A minibinder against SdhE, mutation by mutation

The starting design is a helical minibinder of 89 residues, and its target is the FAD assembly factor SdhE from an unclassified Devosia. All structures and effects on binding described here are computed predictions, not laboratory measurements.

Target sequence: MALQKDAGEDSAMRLRRLRYRAWHRGTKEMDLLLGPYADARLAAMDGAELDRFEILLEELDTDLLAWLMGQEPAPQDADHDLLADLLRFRTAK

Starting design: SELERILEELSDELALIGYDIFLRAKKRGGDLEFARKSFEYYMKYAKEKGDEKSAELLNELYKYFAKNGFSDEIHKEILRVLKRKMAAQ

In silico complex, binder last:
Amino acid sequence: MALQKDAGEDSAMRLRRLRYRAWHRGTKEMDLLLGPYADARLAAMDGAELDRFEILLEELDTDLLAWLMGQEPAPQDADHDLLADLLRFRTAK
Amino acid sequence: SELERILEELSDELALIGYDIFLRAKKRGGDLEFARKSFEYYMKYAKEKGDEKSAELLNELYKYFAKNGFSDEIHKEILRVLKRKMAAQ
């Protein structure tokens, strides 16, 4: 999509930026989930998958945690496949 | 330039986070309050780690954006500096 081009940002720069965001959420629980998840997954993601992950990172930690713990249902427009993979990663640890 | 100096003095990761905040603030229509809160978070984090120099540089970067805005010209300059900085690794 030409409207949202970050054409100057290369792949390595993007991966480092997103990994740092994942590790620095502000709560220990989310740092220790999103950080290792990013370390394990991001290098294998294509551009569309990275876009989806970046959108997920915009969510508040309290919302993400409530969804992952089953305390609240995730919104219908949320990325349920990504949340499911995140939950599988969390439980496999 | 002032922007170049600030970005060069920050660690690679903190310079990338400054860029991330710029991108997100720009996407939000130049949302300066969003940028302020985001920079405050990382400044507090740096201070908690005893890294006062990084906290000062992040504050300088925020002030630079508060003064100069979130333009395409600044976007290109950030990318130019970051690419050079990381290529020197």

The binder lays its helix 2 along a target helix bearing Met13, Arg16, Arg17, Tyr20 and Arg21. Binder Asp12, Glu13 and Asp20 form salt bridges with those arginines, while binder Leu16 and Ile17 supply nonpolar contact and binder Arg24 reaches target Glu58. On one flank, binder helix 3 presents tyrosines to target Tyr20 and the loop holding His24 and Gly26. On the other, helix 5 meets target Gly8, Glu9 and Met13.

1. The first variant changes binder isoleucine 17 to methionine. In helix 2, the isoleucine rests against target Tyr20. Of the two, the starting design and this variant, the better predicted binder is the variant. Met17 keeps the Tyr20 contact and adds target Arg17 and Arg21, although binder Arg24 loses its close packing against target Glu58. The longer, unbranched side chain probably fits better along the hydrocarbon stems of the arginines. The mutation is carried forward.

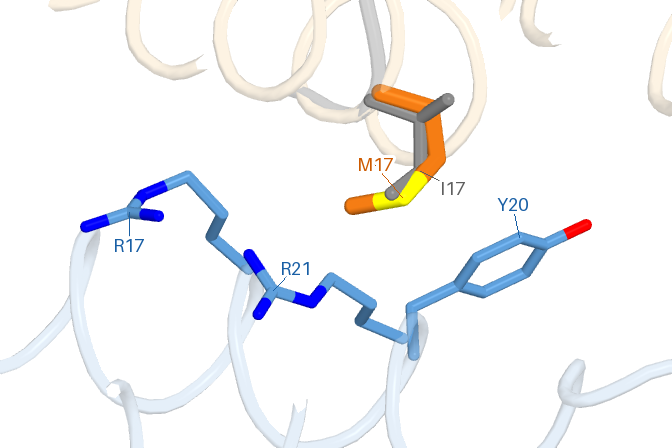
Isoleucine 17 to methionine, with the old side chain in gray, the new one in orange, and target Arg17, Tyr20 and Arg21 in blue. Dashes in these pictures mark polar contacts in a single prediction; the discussion ignores those that don't recur across predictions.

2. In helix 5, binder Leu79 touches target Gly8 and Glu9, and the mutation is leucine 79 to methionine. With this change, the modelled complex stays about as strong as before. Methionine retains both contacts and reaches target Met13, while binder Tyr41 picks up target Arg25. Extra contacts need not bring a benefit, and Leu79 stays.

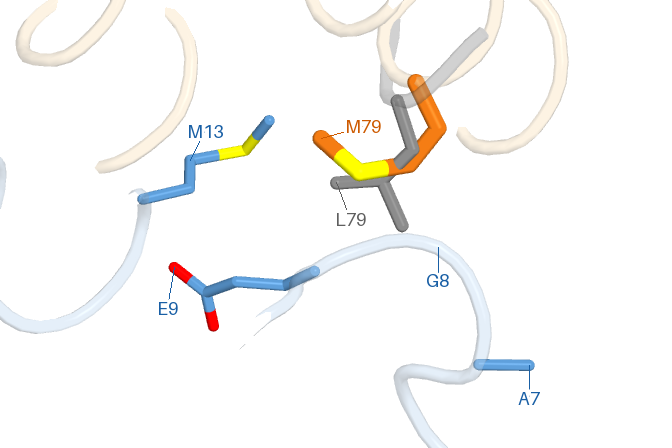
Leucine 79 to methionine beside target Gly8, Glu9 and Met13.

3. This variant changes binder methionine 17 to tryptophan, replacing the side chain that spans target Arg17, Tyr20 and Arg21. If the binder acquires this mutation, the complex is expected to be less stable. Tryptophan touches target Tyr20 and His24 but neither arginine, and binder Tyr41 loses contact with His24. The rigid rings seem unable to follow the surface as methionine does, and Met17 remains.

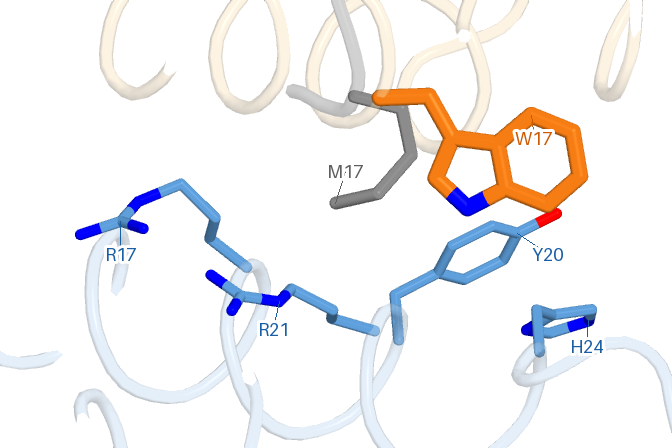
Methionine 17 to tryptophan among target Arg17, Tyr20, Arg21 and His24.

4. Binder Leu16, in helix 2, nestles among target Met13, Arg16 and Arg17. Applied to the best design so far, leucine 16 to glutamine strongly disfavors predicted binding. Glutamine only grazes Met13 and Arg17. Binder Glu13 also loses its salt bridge to target Arg16, and target His24 loses its packing with binder Tyr41 and its hydrogen bond with binder Tyr45. A polar amide probably suits this nonpolar patch poorly, loosening the wider interface. Leu16 is kept.

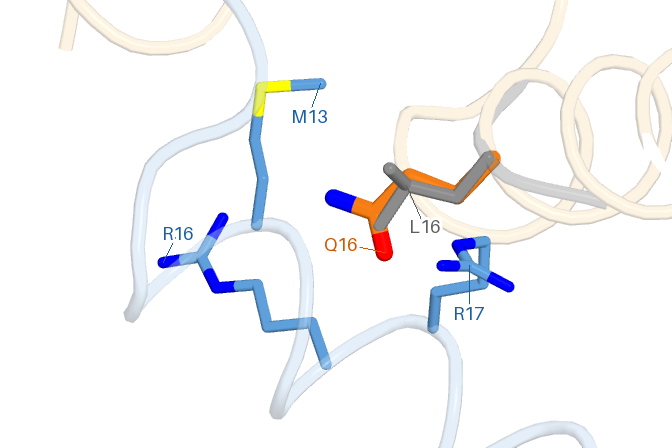
Leucine 16 to glutamine next to target Met13, Arg16 and Arg17.

5. Farther along helix 2, the mutation is arginine 24 to histidine. The binder's arginine forms a salt bridge with target Glu58 and lies against target Arg21 despite their like charges. Between the variant and the best design so far, the prediction prefers the latter. Histidine hydrogen-bonds to target Glu54 and touches Glu58, which gains a salt bridge from binder Lys27. These contacts apparently cannot replace the reach and charge of Arg24, which stays.

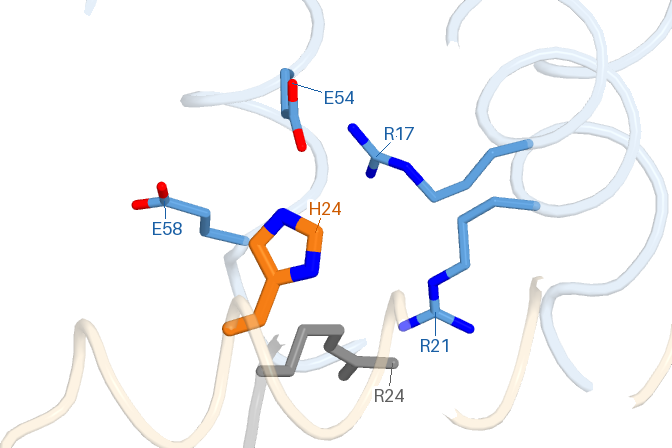
Arginine 24 to histidine near target Arg21, Glu54 and Glu58.

6. Binder Asp20, also in helix 2, forms salt bridges with target Arg17 and Arg21, close to the negative charge of target Glu54. Owing to the mutation of aspartate 20 to serine, the modelled complex weakens greatly. Serine touches Arg17 but makes neither bridge. Binder Leu16 and Met17 lose contact with target Arg17, and binder Tyr42 trades its packing against target Tyr20 for a hydrogen bond to the backbone of target His24. The carboxylate may position the arginines for its neighbors, and it is retained.

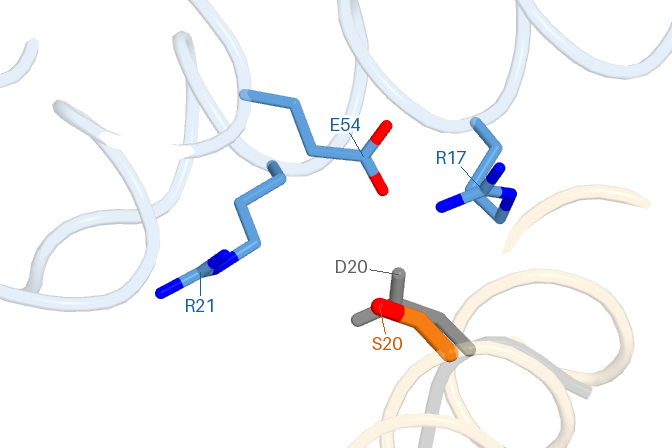
Aspartate 20 to serine facing target Arg17, Arg21 and Glu54.

7. Changing binder arginine 24 to lysine preserves the positive charge of the residue that meets target Arg21 and Glu58. Assuming the binder takes this mutation, the complex is predicted to be less stable. Lysine still touches Glu58, but its salt bridge goes to target Glu54, and its charge sits near target Arg17. Like histidine, it lacks both the Arg21 contact and its own bridge to Glu58, suggesting that arginine's long, flat-ended shape matters. Arg24 is kept.

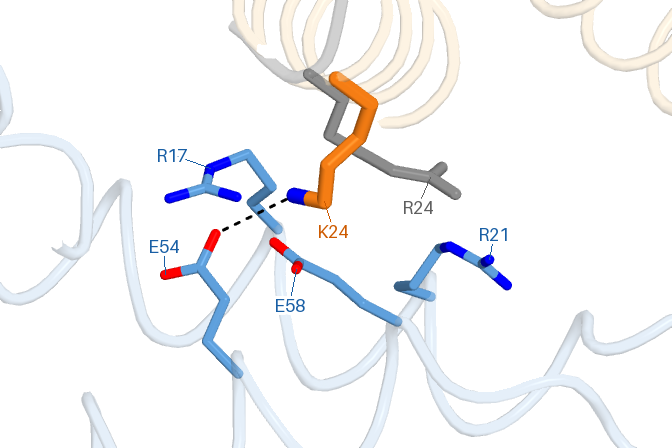
Arginine 24 to lysine with target Arg17, Arg21, Glu54 and Glu58.

8. Here the mutation is aspartate 20 to glutamine, at the binder position paired with target Arg17 and Arg21. Introduced into the best design so far, it heavily disfavors computed binding. Glutamine lies against Arg17 and hydrogen-bonds to it, while binder Arg24 shifts its packing from target Arg21 to target Glu58. A neutral hydrogen bond appears to be a poor substitute for charge pairing with both arginines. Asp20 stays.

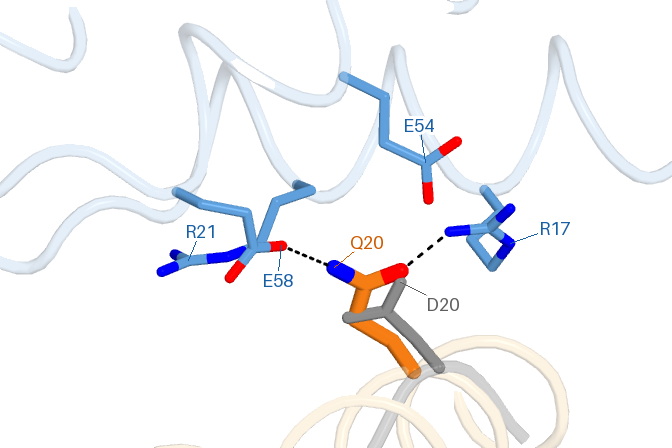
Aspartate 20 to glutamine alongside target Arg17, Arg21, Glu54 and Glu58.

9. Changing binder aspartate 20 to leucine puts a similarly branched but nonpolar side chain in place of the partner of target Arg17 and Arg21. Of the two designs, the best so far is by a wide margin the better predicted binder. The variant cannot be placed reliably on the target, so its contacts cannot be read. Taken with serine and glutamine, the result points to a need for negative charge, and Asp20 remains.

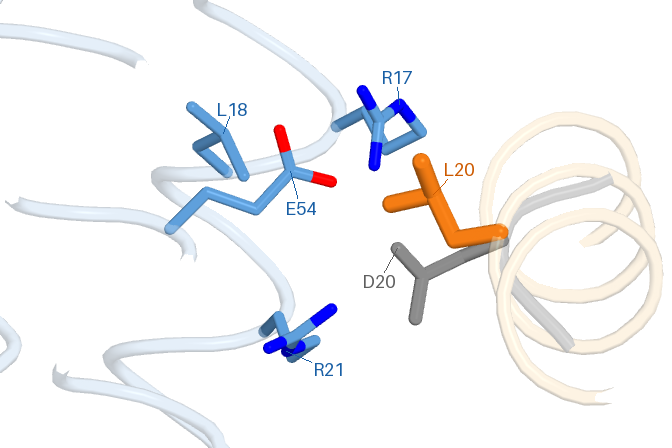
Aspartate 20 to leucine, overlaid on the earlier design's pose, with target Arg17, Arg21 and Glu54.

10. Binder Leu23, in helix 2, touches target Arg17. With leucine 23 to aspartate, the modelled complex holds about as well as before. The aspartate finds no lasting partner on the target, while binder Leu14 gains contact with target Tyr20. Placing an acid near an arginine does not guarantee a salt bridge, and this position seems peripheral. The mutation is not adopted.

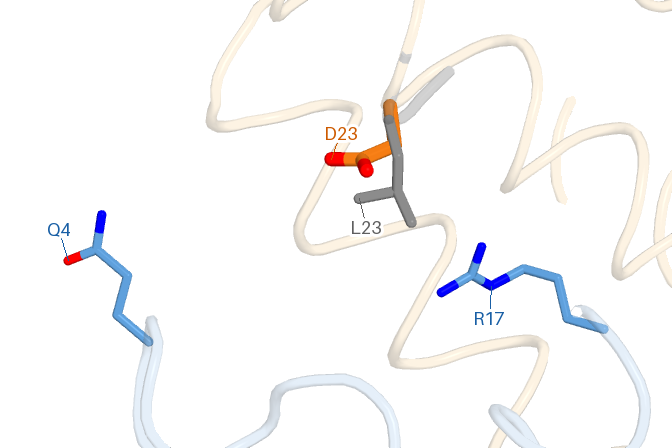
Leucine 23 to aspartate near target Gln4 and Arg17.

11. This variant changes binder leucine 79 to phenylalanine, where helix 5 meets target Gly8 and Glu9. Should the binder acquire it, a less stable complex is expected. The ring touches target Glu9 and Met13 but leaves Gly8. Binder Tyr19 loses contact with target Glu9 and Arg17, and binder Lys83 loses its hydrogen bond to the Gly8 backbone. Since flexible methionine is tolerated, rigid bulk probably disturbs the neighbors. Leu79 is kept.

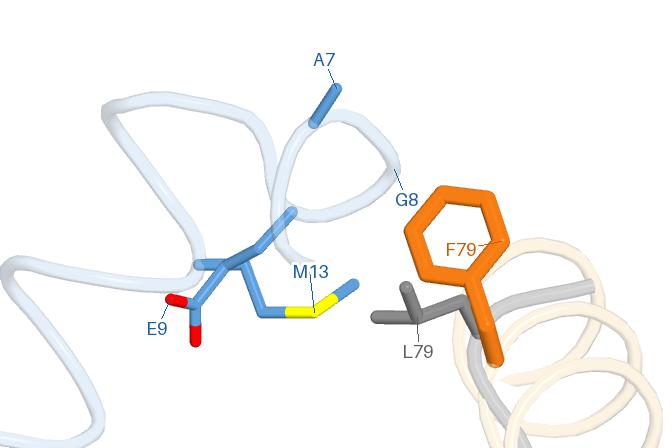
Leucine 79 to phenylalanine beside target Gly8, Glu9 and Met13.

12. In helix 5, binder Lys83 rests against target Gly8 and hydrogen-bonds to its backbone. Applied to the best design so far, lysine 83 to threonine is roughly neutral for predicted binding. The shorter threonine merely brushes target Gly8 and Met13. The lost hydrogen bond may be worth little because water can satisfy the same groups. Lys83 stays.

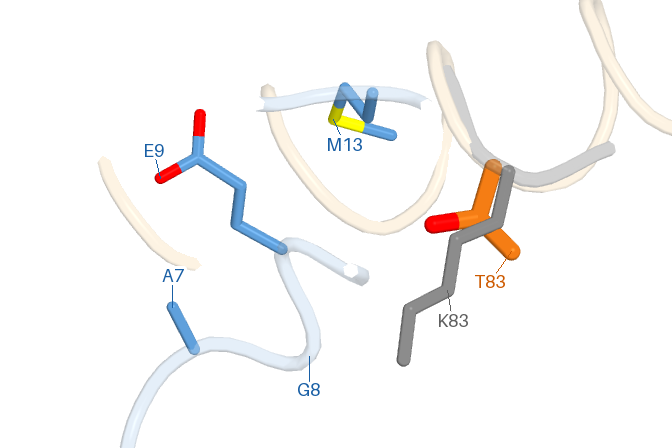
Lysine 83 to threonine with target Gly8, Glu9 and Met13.

13. Binder Asp12, early in helix 2, lies against target Arg16 and forms a salt bridge with it. The mutation is aspartate 12 to leucine. Between the best design so far and this variant, the better predicted binder is the variant. Leucine keeps the packing without the bridge; binder Met86 gains target Ala12, and binder Tyr42 loses target Tyr20. Covering the arginine's hydrocarbon stem may be more useful than another acid, since binder Glu13 can already pair with its charge. Leu12 is carried forward with Met17.

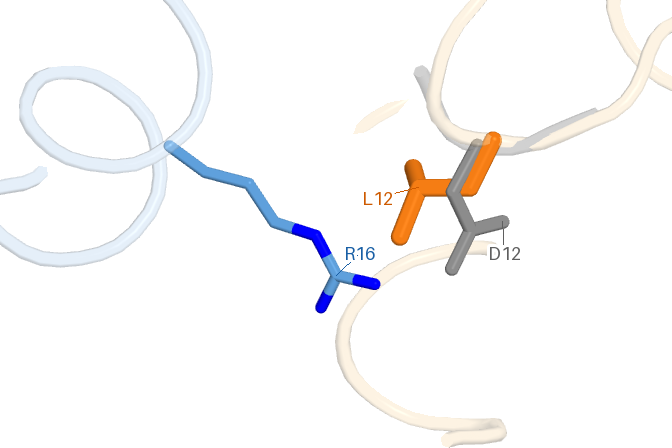
Aspartate 12 to leucine next to target Arg16.

14. With Leu12 in place, changing binder methionine 17 to isoleucine restores the starting residue at the position touching target Arg17, Tyr20 and Arg21. Owing to this mutation, the computed complex weakens. Isoleucine contacts Tyr20 and Arg21 but misses Arg17, and new contacts from binder Leu14 and Tyr42 to target Tyr20 do not compensate. Of the residues tried here, only methionine reaches target Arg17, which may explain its advantage. Met17 is retained.

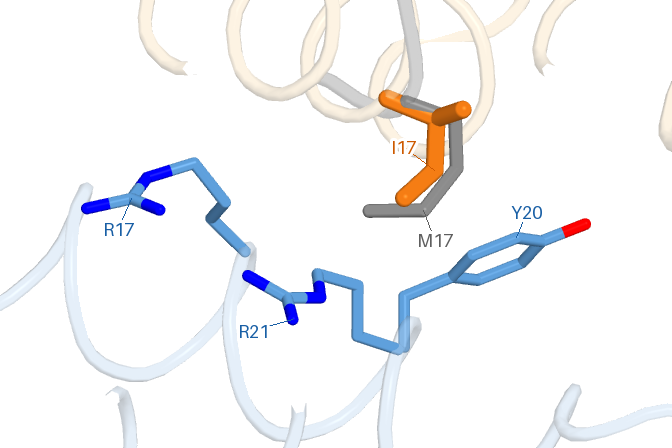
Methionine 17 to isoleucine among target Arg17, Tyr20 and Arg21.

15. In helix 3, changing binder tyrosine 45 to glycine removes a ring that leans on target His24. Assuming the binder acquires this mutation, the complex is predicted to be about as stable as before. Glycine makes no persistent contact with the target, so the ring seems to contribute little in this design. With no gain from its removal, Tyr45 stays.

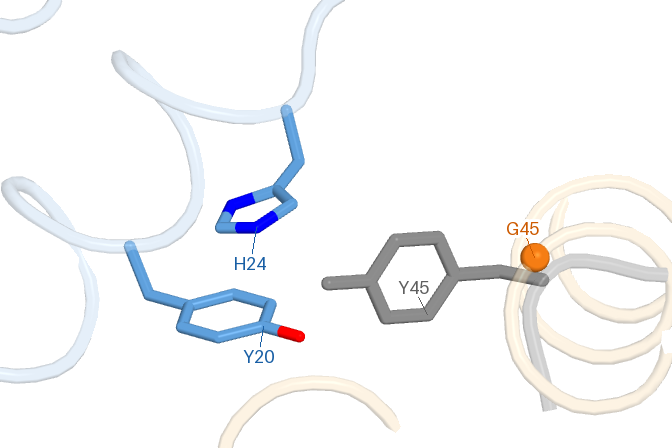
Tyrosine 45 to glycine near target Tyr20 and His24.

16. One helical turn away, binder Tyr41 sits against target His24 and Gly26. Made in the best design so far, tyrosine 41 to lysine favors predicted binding. Lysine keeps both contacts and adds a hydrogen bond to the His24 backbone. Binder Leu14 and Tyr42 now touch target Tyr20, and Tyr42 also meets target His24. A slender hydrogen-bond donor probably suits the loop's backbone and leaves room for the adjacent ring to settle. Lys41 joins Leu12 and Met17.

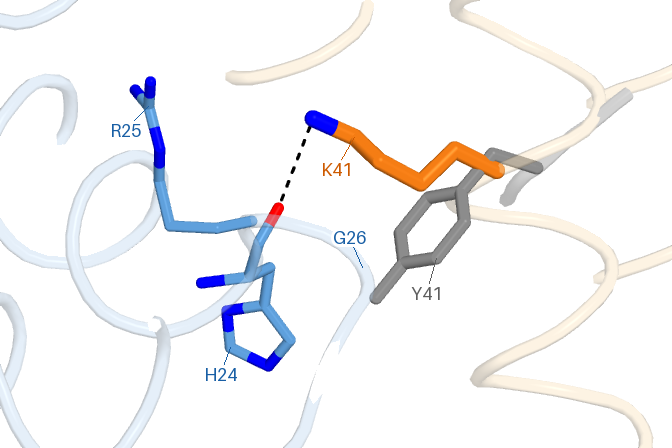
Tyrosine 41 to lysine facing target His24, Arg25 and Gly26.

17. Binder Met86, in helix 5, covers target Ala12, Met13 and Arg16, and the mutation is methionine 86 to glycine. Of the two designs, the one expected to bind better is the best so far. Glycine keeps no lasting hold on the target. Lost nonpolar packing is the likely cause, perhaps compounded by glycine's tendency to loosen helices. Met86 is kept.

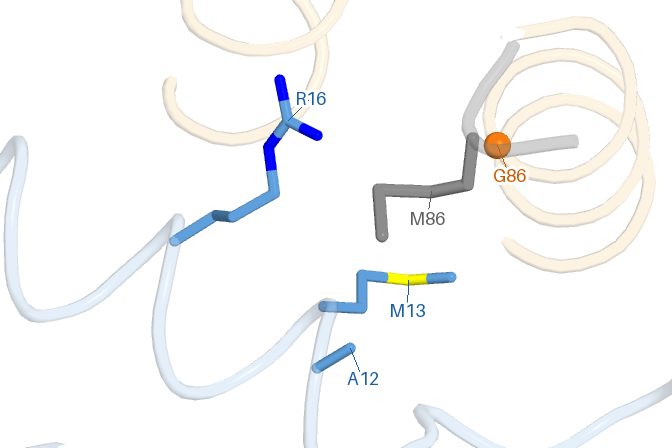
Methionine 86 to glycine alongside target Ala12, Met13 and Arg16.

18. Changing binder lysine 83 to isoleucine replaces the side chain that hydrogen-bonds to the backbone of target Gly8. After this mutation, the modelled complex is about as strong as before. Isoleucine only skims target Met13, and binder Leu16 loses contact with target Arg17. As with threonine, the backbone bond appears dispensable, but nothing is gained and Lys83 remains.

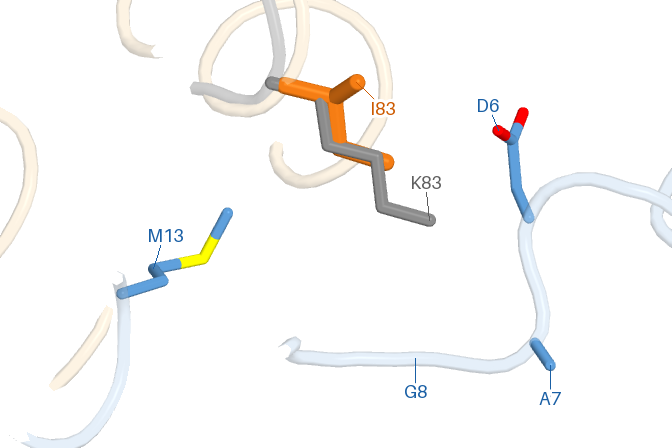
Lysine 83 to isoleucine near target Gly8 and Met13.

19. In helix 3, binder Tyr42 lies against target Tyr20 and His24. If the binder takes the mutation tyrosine 42 to glutamate, the complex is predicted to be far less stable. Glutamate hydrogen-bonds to Tyr20, and binder Lys41 gains a bond to the backbone of target Arg25. However, binder Leu14 parts from target Tyr20, binder Met17 parts from target Arg17, and binder Arg24 loses its salt bridge to target Glu58. The ring probably braces this region in a way that hydrogen bonds cannot. Tyr42 stays.

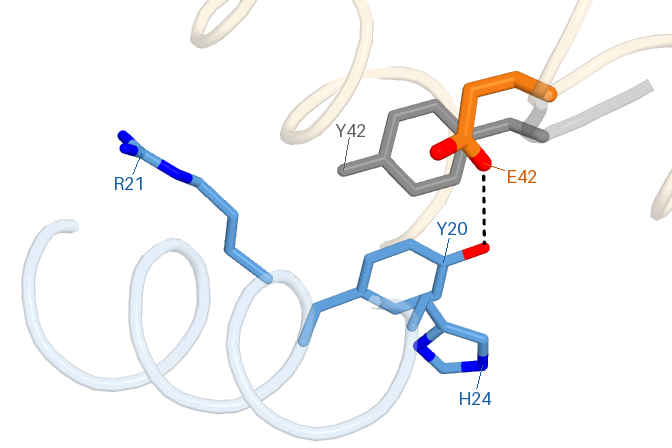
Tyrosine 42 to glutamate with target Tyr20, Arg21 and His24.

The best design overall is variant 16, which combines aspartate 12 to leucine, isoleucine 17 to methionine and tyrosine 41 to lysine. It is predicted to bind far better than the starting design, and its interface is modelled with confidence.

Final design: SELERILEELSLELALMGYDIFLRAKKRGGDLEFARKSFEKYMKYAKEKGDEKSAELLNELYKYFAKNGFSDEIHKEILRVLKRKMAAQ

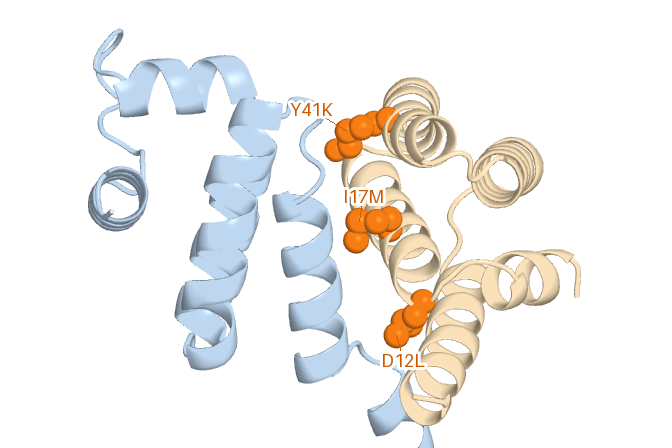
The whole final complex, with the target in pale blue, the binder in pale orange and the side chains that differ from the start as orange spheres.

Against this target, the predictions favor a binder helix that meets both the charged tips and the nonpolar stems of the target's arginines. On helix 2, that means aspartate at position 20 for target Arg17 and Arg21, leucine at 16 beside target Met13, and flexible methionine at 17 across target Arg17, Tyr20 and Arg21. Leucine is preferred to aspartate at 12, and arginine at 24 reaches target Glu58.

On the binder's flanks, the predictions favor aromatic tyrosine at 42 against target Tyr20 and His24, lysine at 41 to bond with the loop backbone, and methionine at 86 over target Ala12 and Met13. Binder position 79 accepts leucine or methionine. Positions 23, 45 and 83 tolerate the replacements tried, although in the final design binder Tyr45 hydrogen-bonds to target Asp31 and the backbone of target Arg25 and Gly26, and its removal is untested there.

The largest predicted losses come from removing the charge at binder position 20 or putting a polar residue at 16 or an acid at 42. The predictions also argue against bulky rings at 17 and 79, isoleucine at 17, histidine or lysine at 24, and glycine at 86.